Substitutions in a nanobody designed against an Rrf2 family regulator

The target was an Rrf2 family transcriptional regulator from a Flavobacteriales bacterium: MFSKTCEYAFRATVVVATASAKGGRLTLGDIAEQTAAPTAFTAKVLQDLVRAGILTSRRGPNGGFDLPPKVARTVNLRMIMEAIGDVDMDTACVMGLKECRASEPCPLHHEFIQMKNELARVLDNTYVHGLVDALNNGTTHLKR

The starting binder was this nanobody: EVQLVESGGGLVQAGGSLRLSCVASGITKDTSFMAWYRQPPGNERDWVATILQNVYTFADSVKGRFTVSRDNAKNTLYLQMNSLEPEDTATYYCWDQRHDIWGQGTLVTVSS

Structure prediction before any mutation:
Amino acid sequence: MFSKTCEYAFRATVVVATASAKGGRLTLGDIAEQTAAPTAFTAKVLQDLVRAGILTSRRGPNGGFDLPPKVARTVNLRMIMEAIGDVDMDTACVMGLKECRASEPCPLHHEFIQMKNELARVLDNTYVHGLVDALNNGTTHLKR
Amino acid sequence: EVQLVESGGGLVQAGGSLRLSCVASGITKDTSFMAWYRQPPGNERDWVATILQNVYTFADSVKGRFTVSRDNAKNTLYLQMNSLEPEDTATYYCWDQRHDIWGQGTLVTVSS
């Protein structure tokens, strides 16, 4: 359902936020390694997140990326999706029609509307700080 | 010299409504990530609502009662507060993420 870029943006954000909760910063290389992604792709996603204000970057020998705790408490998954420009995931047609909507439904519209509504609910109600807390408590995992 | 100025606070009875404004001025970068906070008397600032580009989020205590909108032509962020309760009494501040600045605040008092 999510694009590869969006899935990655969620993981990268949480990885950085987890380090920030412990007072740390992560370099581009640290993030690419922890998320098992190419450095160039990681750089592009981090750039989008910094432009939106979700991440902060700092140059220099102690530099890197961080996510201020204030931001972690106020930013949800939909905001991350907006920051990378991937804004129609929960509203896009399952069959790829450009104009699929309730007034002009595709053949699968009614079968998938409840799943799309639940996806929208998750995007709107899942905050970065909640994901960080779940990882720190050992109840969830980003990588197996 | 970016400045944020809040206005629209005042005294209102429980159940009433107010609209707060936050006007941004000066030479600024993008202000697409802004938020409202409030500080009840004798307490810390609490988050109220955030706007990032076209997405809005709200603290649980104000969901369904408060809304946020923005007028980019006027560089103004609004907080519409409905169904006000005495617990909403606080000084309300706007915050701009890009510049990490706060306004001076506007006092809202909700009486029963």
């Amino acid at each position: 359902m999510f694009s590869k870029t969006c899935e990655y943006a969620f993981r990268a954000t949480v990885v950085v936020a987890t380090a920030s909760a412990k007072g740390g910063r992560l370099t581009l290389g640290d993030i690419a390694e922890q998320t098992a992604a190419p450095t160039a792709f990681t750089a592009k996603v981090l750039q989008d997140l910094v432009r939106a204000g979700i991440l902060t970057s700092r140059r220099g020998p102690n530099g890197g990326f961080d996510l201020p705790p204030k931001v972690a408490r106020t930013v949800n998954l939909r905001m991350i999706m907006e920051a990378i420009g991937d804004v129609d995931m929960d509203t896009a047609c399952v069959m790829g029609l450009k104009e699929c909507r309730a007034s002009e439904p595709c053949p699968l519209h009614h079968e998938f509307i409840q799943m799309k509504n639940e996806l929208a609910r998750v995007l709107d109600n899942t905050y970065v700080h909640g994901l960080v807390d779940a990882l720190n408590n050992g109840t969830t995992h980003l990588k197996r | 010299e970016v400045q944020l100025v809040e206005s629209g606070g005042g005294l209102v009875q429980a159940g009433g409504s107010l609209r707060l404004s936050c006007v941004a001025s000066g030479i600024t970068k993008d202000t697409s990530f802004m938020a409202w906070y409030r500080q009840p008397p004798g307490n810390e600032r609490d988050w109220v609502a955030t706007i990032l580009q076209n997405v809005y989020t709200f603290a649980d205590s104000v969901k369904g009662r408060f809304t946020v909108s923005r007028d980019n032509a006027k560089n103004t962020l609004y907080l519409q507060m409905n169904s006000l309760e005495p617990e909403d009494t606080a000084t309300y501040y706007c915050w701009d993420q890009r510049h990490d600045i706060w306004g001076q605040g506007t006092l809202v008092t909700v009486s029963s």

The site comprised target R51, A52, K70, V71, R73, T74, R78, M79, E82 and A83 in helices, and G53, I54, N76 and Y127 in loops. Binding was never measured; all structures and outcomes here were computed. Numbering is sequential along each chain, with no antibody scheme, and residues belong to the binder unless marked as the target's.

At the start, CDR2 residues T50, L52, V55 and T57 gathered around target M79. F33 in CDR1 lay against target G53, V71 and V75, while CDR3 reached target R51, G53 and K70. The framework added contacts with target K70, T74, N125 and Y127. Each round was compared with the baseline, the best design up to that point.

In round 1, F33V+Q53G was predicted to improve binding and became the baseline. Position 33 exchanged the phenylalanine's packing for a backbone-to-backbone hydrogen bond with target A52, and position 53 in CDR2 gave up most of its contact with target E82. L52 gained target A52 and A83, while W47 lost target Y127 and Q97 lost its hydrogen bond to target G53. Smaller side chains may have let the loops settle differently, though neither substitution was tested alone.

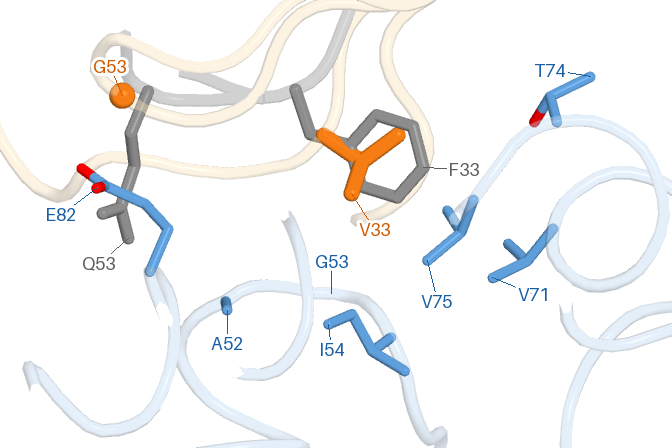
F33V+Q53G near target A52, G53, V71, V75 and E82, with old side chains gray, new ones orange and target residues blue. In every panel, a dashed line is a polar contact in that particular model; the text follows the consensus of the predictions, so the two can differ.

Round 2 tried N54H+T57S in CDR2, and computed binding went down. Histidine preserved the backbone hydrogen bond from position 54 to target E82. Serine still bonded to the backbone of target T74 and met target Y127, but no longer rested against target N76 and M79. The missing threonine methyl group is a plausible cause, although the histidine may have contributed.

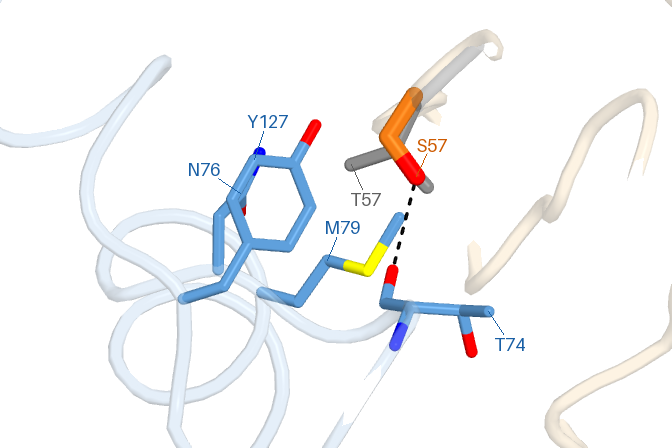
T57S beside target T74, N76, M79 and Y127.

With G53P+N54G in round 3, predicted binding was far weaker. G53 had grazed target E82 and the N54 backbone had bonded to it, but the variant could not be placed reliably. Putting rigid proline next to flexible glycine may have reshaped this part of CDR2.

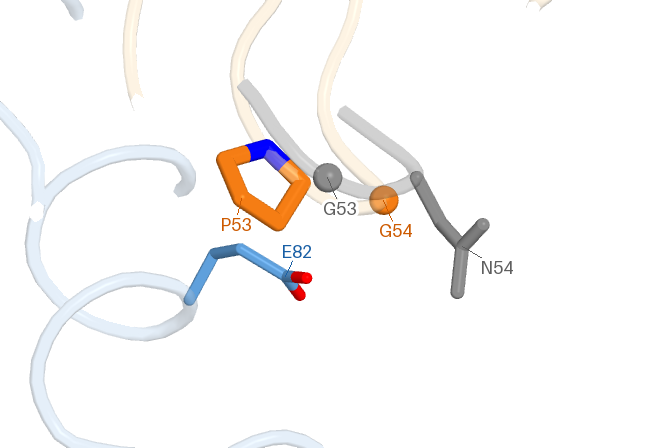
G53P+N54G overlaid on the baseline pose, near target E82.

Round 4, T31S+R98A, was superior by the score and was carried forward. Position 31 in CDR1 stayed in light contact with target R51 and A52. In CDR3, alanine gave up the arginine's hydrogen bond to the target R51 backbone, while Q97 regained its bond to the target G53 backbone. Contacts of L52 with target I54 and T57 with target M79 disappeared, as did the N54 bond to target E82. Removing a positive charge near target R51 may have outweighed these losses, but the pair was not separated.

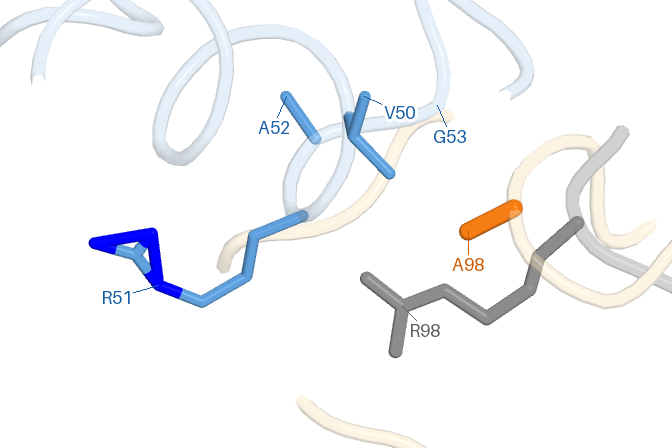
R98A beside target V50, R51, A52 and G53.

S31N+L52W, in round 5, was predicted to impair binding severely. S31 had been peripheral, whereas L52 had nestled against target M79, E82 and A83. No dependable complex emerged, so crowding of that helix by the much larger tryptophan is only an inference.

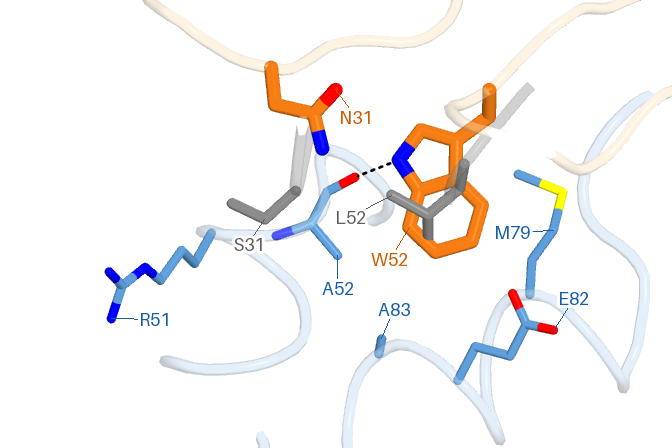
S31N+L52W with target R51, A52, M79, E82 and A83.

Round 6 introduced T50V+L52V, and computed binding fell sharply. Both original residues had touched target M79, and the variant's placement was uncertain. Valine removes the hydroxyl at position 50 and shortens the reach at position 52, and either change could have spoiled the fit around the methionine.

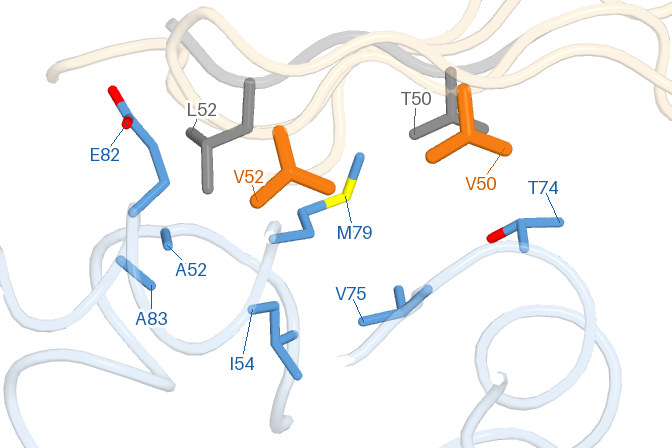
T50V+L52V overlaid on the baseline pose, with target A52, T74, M79, E82 and A83.

In round 7, T50R+T57Y was far inferior by the score. The threonines had supplied contact with target M79 and the hydrogen bond to target T74, respectively. The model found no convincing arrangement for the variant, perhaps because a long charged chain and an aromatic ring needed more room than this surface offered.

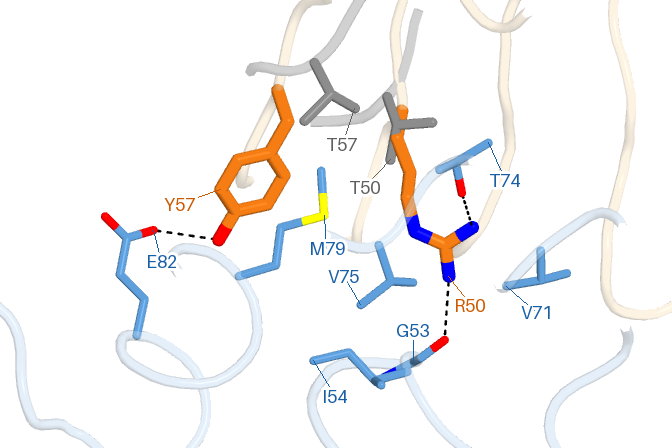
T50R+T57Y among target I54, V71, T74, V75 and M79.

Round 8 paired T50E+F58Y and was predicted to diminish binding greatly. F58 in CDR2 had only brushed target Y127, while T50 had sat against target M79. A carboxylate would be expected to suit that nonpolar neighbor poorly, but there was no trustworthy pose in which to check this.

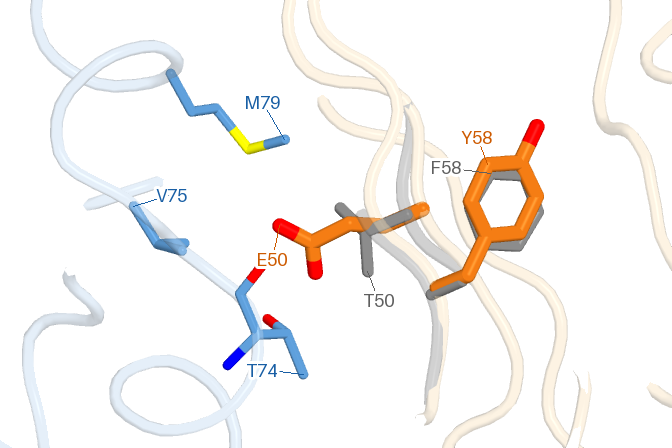
T50E+F58Y overlaid on the baseline pose, near target T74, V75 and M79.

After S32A+T57G in round 9, predicted binding was weaker. Position 32 in CDR1 kept its faint contact with target R51 and A52. Glycine at 57 lost the hydrogen bond to target T74 and only skimmed target N76, M79 and Y127. W47 gained target Y127 and K63 bonded to target N125, but these framework contacts apparently did not compensate.

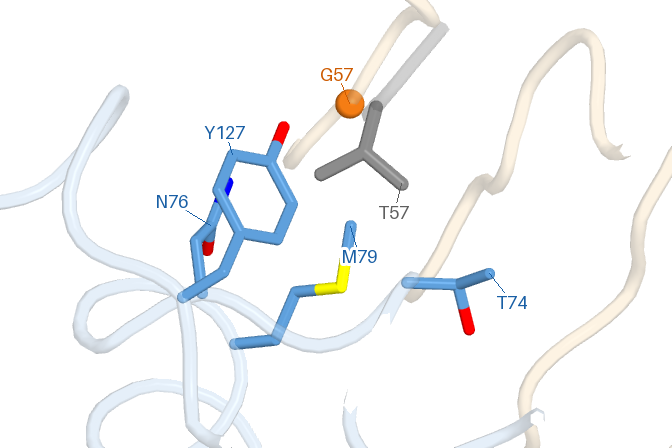
T57G with target T74, N76, M79 and Y127.

Round 10 tested S31G+T50Y, and computed binding dropped steeply. The variant had no well-defined position on the target. Tyrosine may have been too bulky for the threonine's place beside target M79, although glycine could also have loosened CDR1. Every replacement of T50 fared badly, but each came with a second substitution.

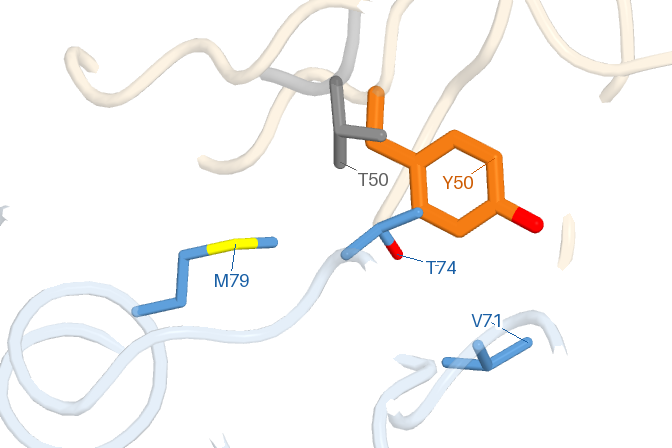
T50Y near target V71, T74 and M79.

In round 11, S32T+T57N was predicted to impair binding markedly. Position 32 remained marginal. Asparagine kept the bond to target T74, added one to target Y127, and traded contact with target N76 for M79, while W102 reached target K70. These contacts do not explain the loss, and they show that an extra hydrogen bond need not mean a better prediction.

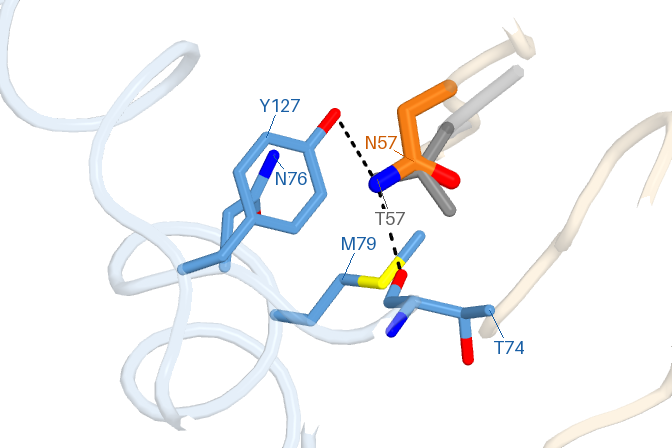
T57N beside target T74, N76, M79 and Y127.

Round 12 brought S31K+Y56T, and computed binding went up, making this the baseline. Lysine at 31 only grazed target A52, where serine had grazed target R51 as well. Neither tyrosine nor threonine at 56 in CDR2 made lasting contact with the target. The contacts leave this gain unexplained.

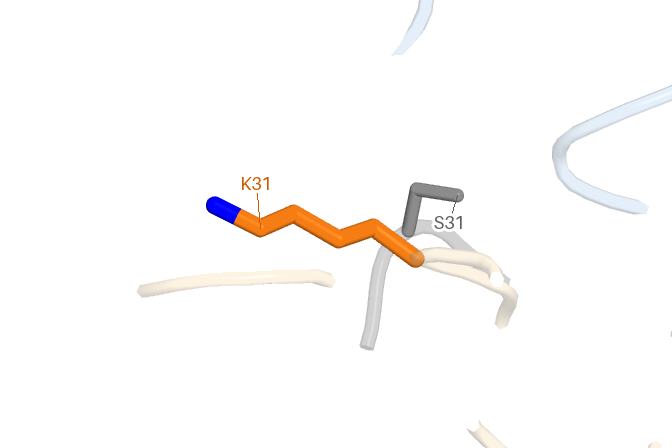
S31K, with no target residue near enough to draw.

N54G+T57V, in round 13, was much inferior by the score. Position 54 touched target E82 only lightly before and after. Valine at 57 lay against target M79 and Y127, but lost target N76 and the hydrogen bond to target T74. Because valine resembles threonine in shape but has no hydroxyl, that bond probably mattered, although N54G may share the blame.

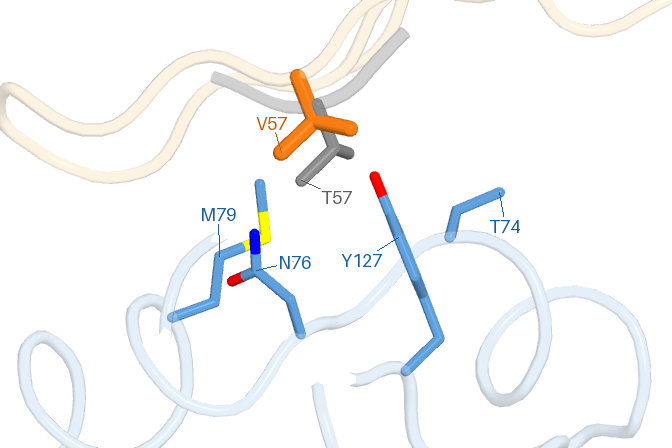
T57V among target T74, N76, M79 and Y127.

Round 14 combined T56I+T57G and was predicted to diminish binding. Isoleucine made a glancing contact with target M79, and W47 gained target Y127. Glycine again gave up the bond to target T74 and the close fit against target N76 and Y127. The similar result in round 9, with a different partner, points to T57G as the likely cause.

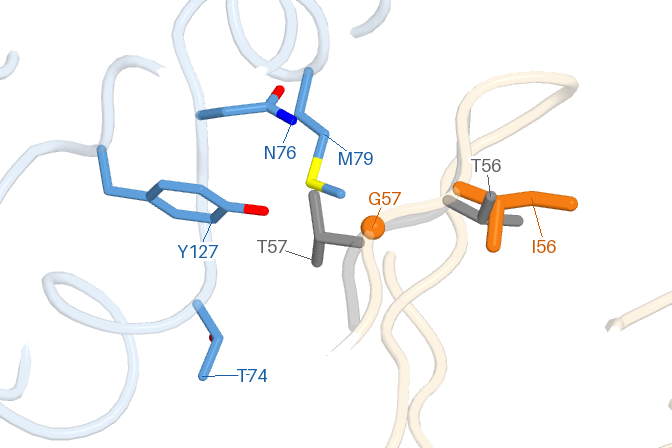
T56I+T57G near target T74, N76, M79 and Y127.

For G53Y+V55W in round 15, predicted binding was much weaker. V55 had fitted against target R78, M79 and E82, with the binder's G53 at the edge of that patch. No reliable pose was obtained, and two large aromatic side chains may have held CDR2 away from the helix.

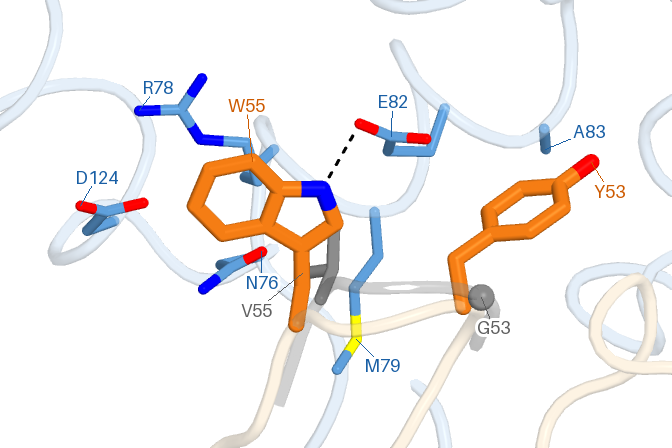
G53Y+V55W with target N76, R78, M79, E82, A83 and D124.

Round 16 tried L52V+A98S, and computed binding went down substantially. Leucine had spanned target A52, M79, E82 and A83, whereas valine retained only target M79. Serine at 98, like alanine, just skirted target R51, A52 and G53. V33 gained target G53 and T57 gained target M79, seemingly without making up the difference. Together with round 6, this suggests that position 52 needed leucine's reach.

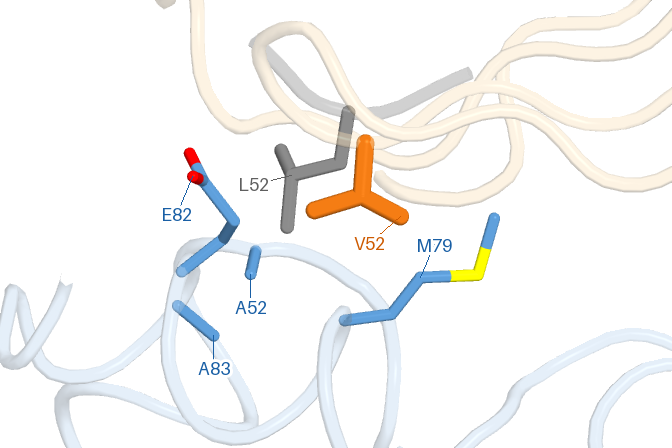
L52V beside target A52, M79, E82 and A83.

The best design came from round 12 and carried S31K+F33V+Q53G+Y56T+R98A, with position 31 having begun as threonine. Its interface was modelled with confidence, and its predicted binding was far stronger than that of the start. Its sequence was: EVQLVESGGGLVQAGGSLRLSCVASGITKDKSVMAWYRQPPGNERDWVATILGNVTTFADSVKGRFTVSRDNAKNTLYLQMNSLEPEDTATYYCWDQAHDIWGQGTLVTVSS

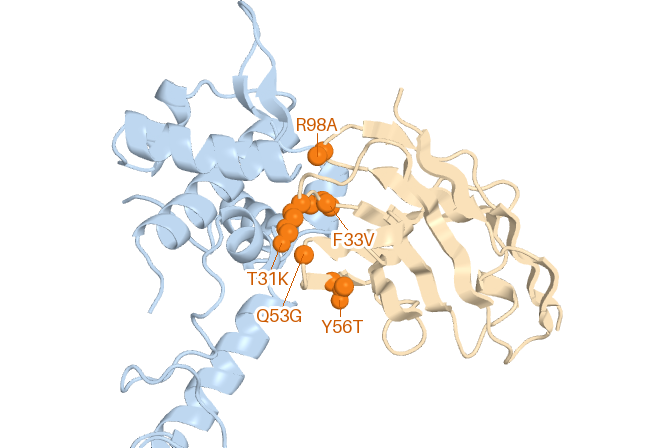
The whole final complex, with the target pale blue, the binder pale orange and side chains that differ from the start as orange spheres.

Overall, the predictions favored a compact CDR2 surface around target M79: a small threonine at 50, a leucine at 52 long enough to reach target A52 and A83, and a valine at 55 against target R78 and E82. At 57 they favored threonine, which combined a hydrogen bond to the target T74 backbone with packing against target N76 and Y127. Around this core, V33 and Q97 bonded to the backbone of target A52 and G53, and the rings of W47 and W95 met target T74 and K70.

Small residues at 33, 53 and 98 accompanied predicted gains, as did K31 with T56. Since all substitutions came in pairs, preferences at single positions remain inferences. With that caution, the predictions argued against bulk or charge at 50, large aromatics at 52, 53 or 55, proline at 53, glycine at 54, shortening L52 and replacing T57.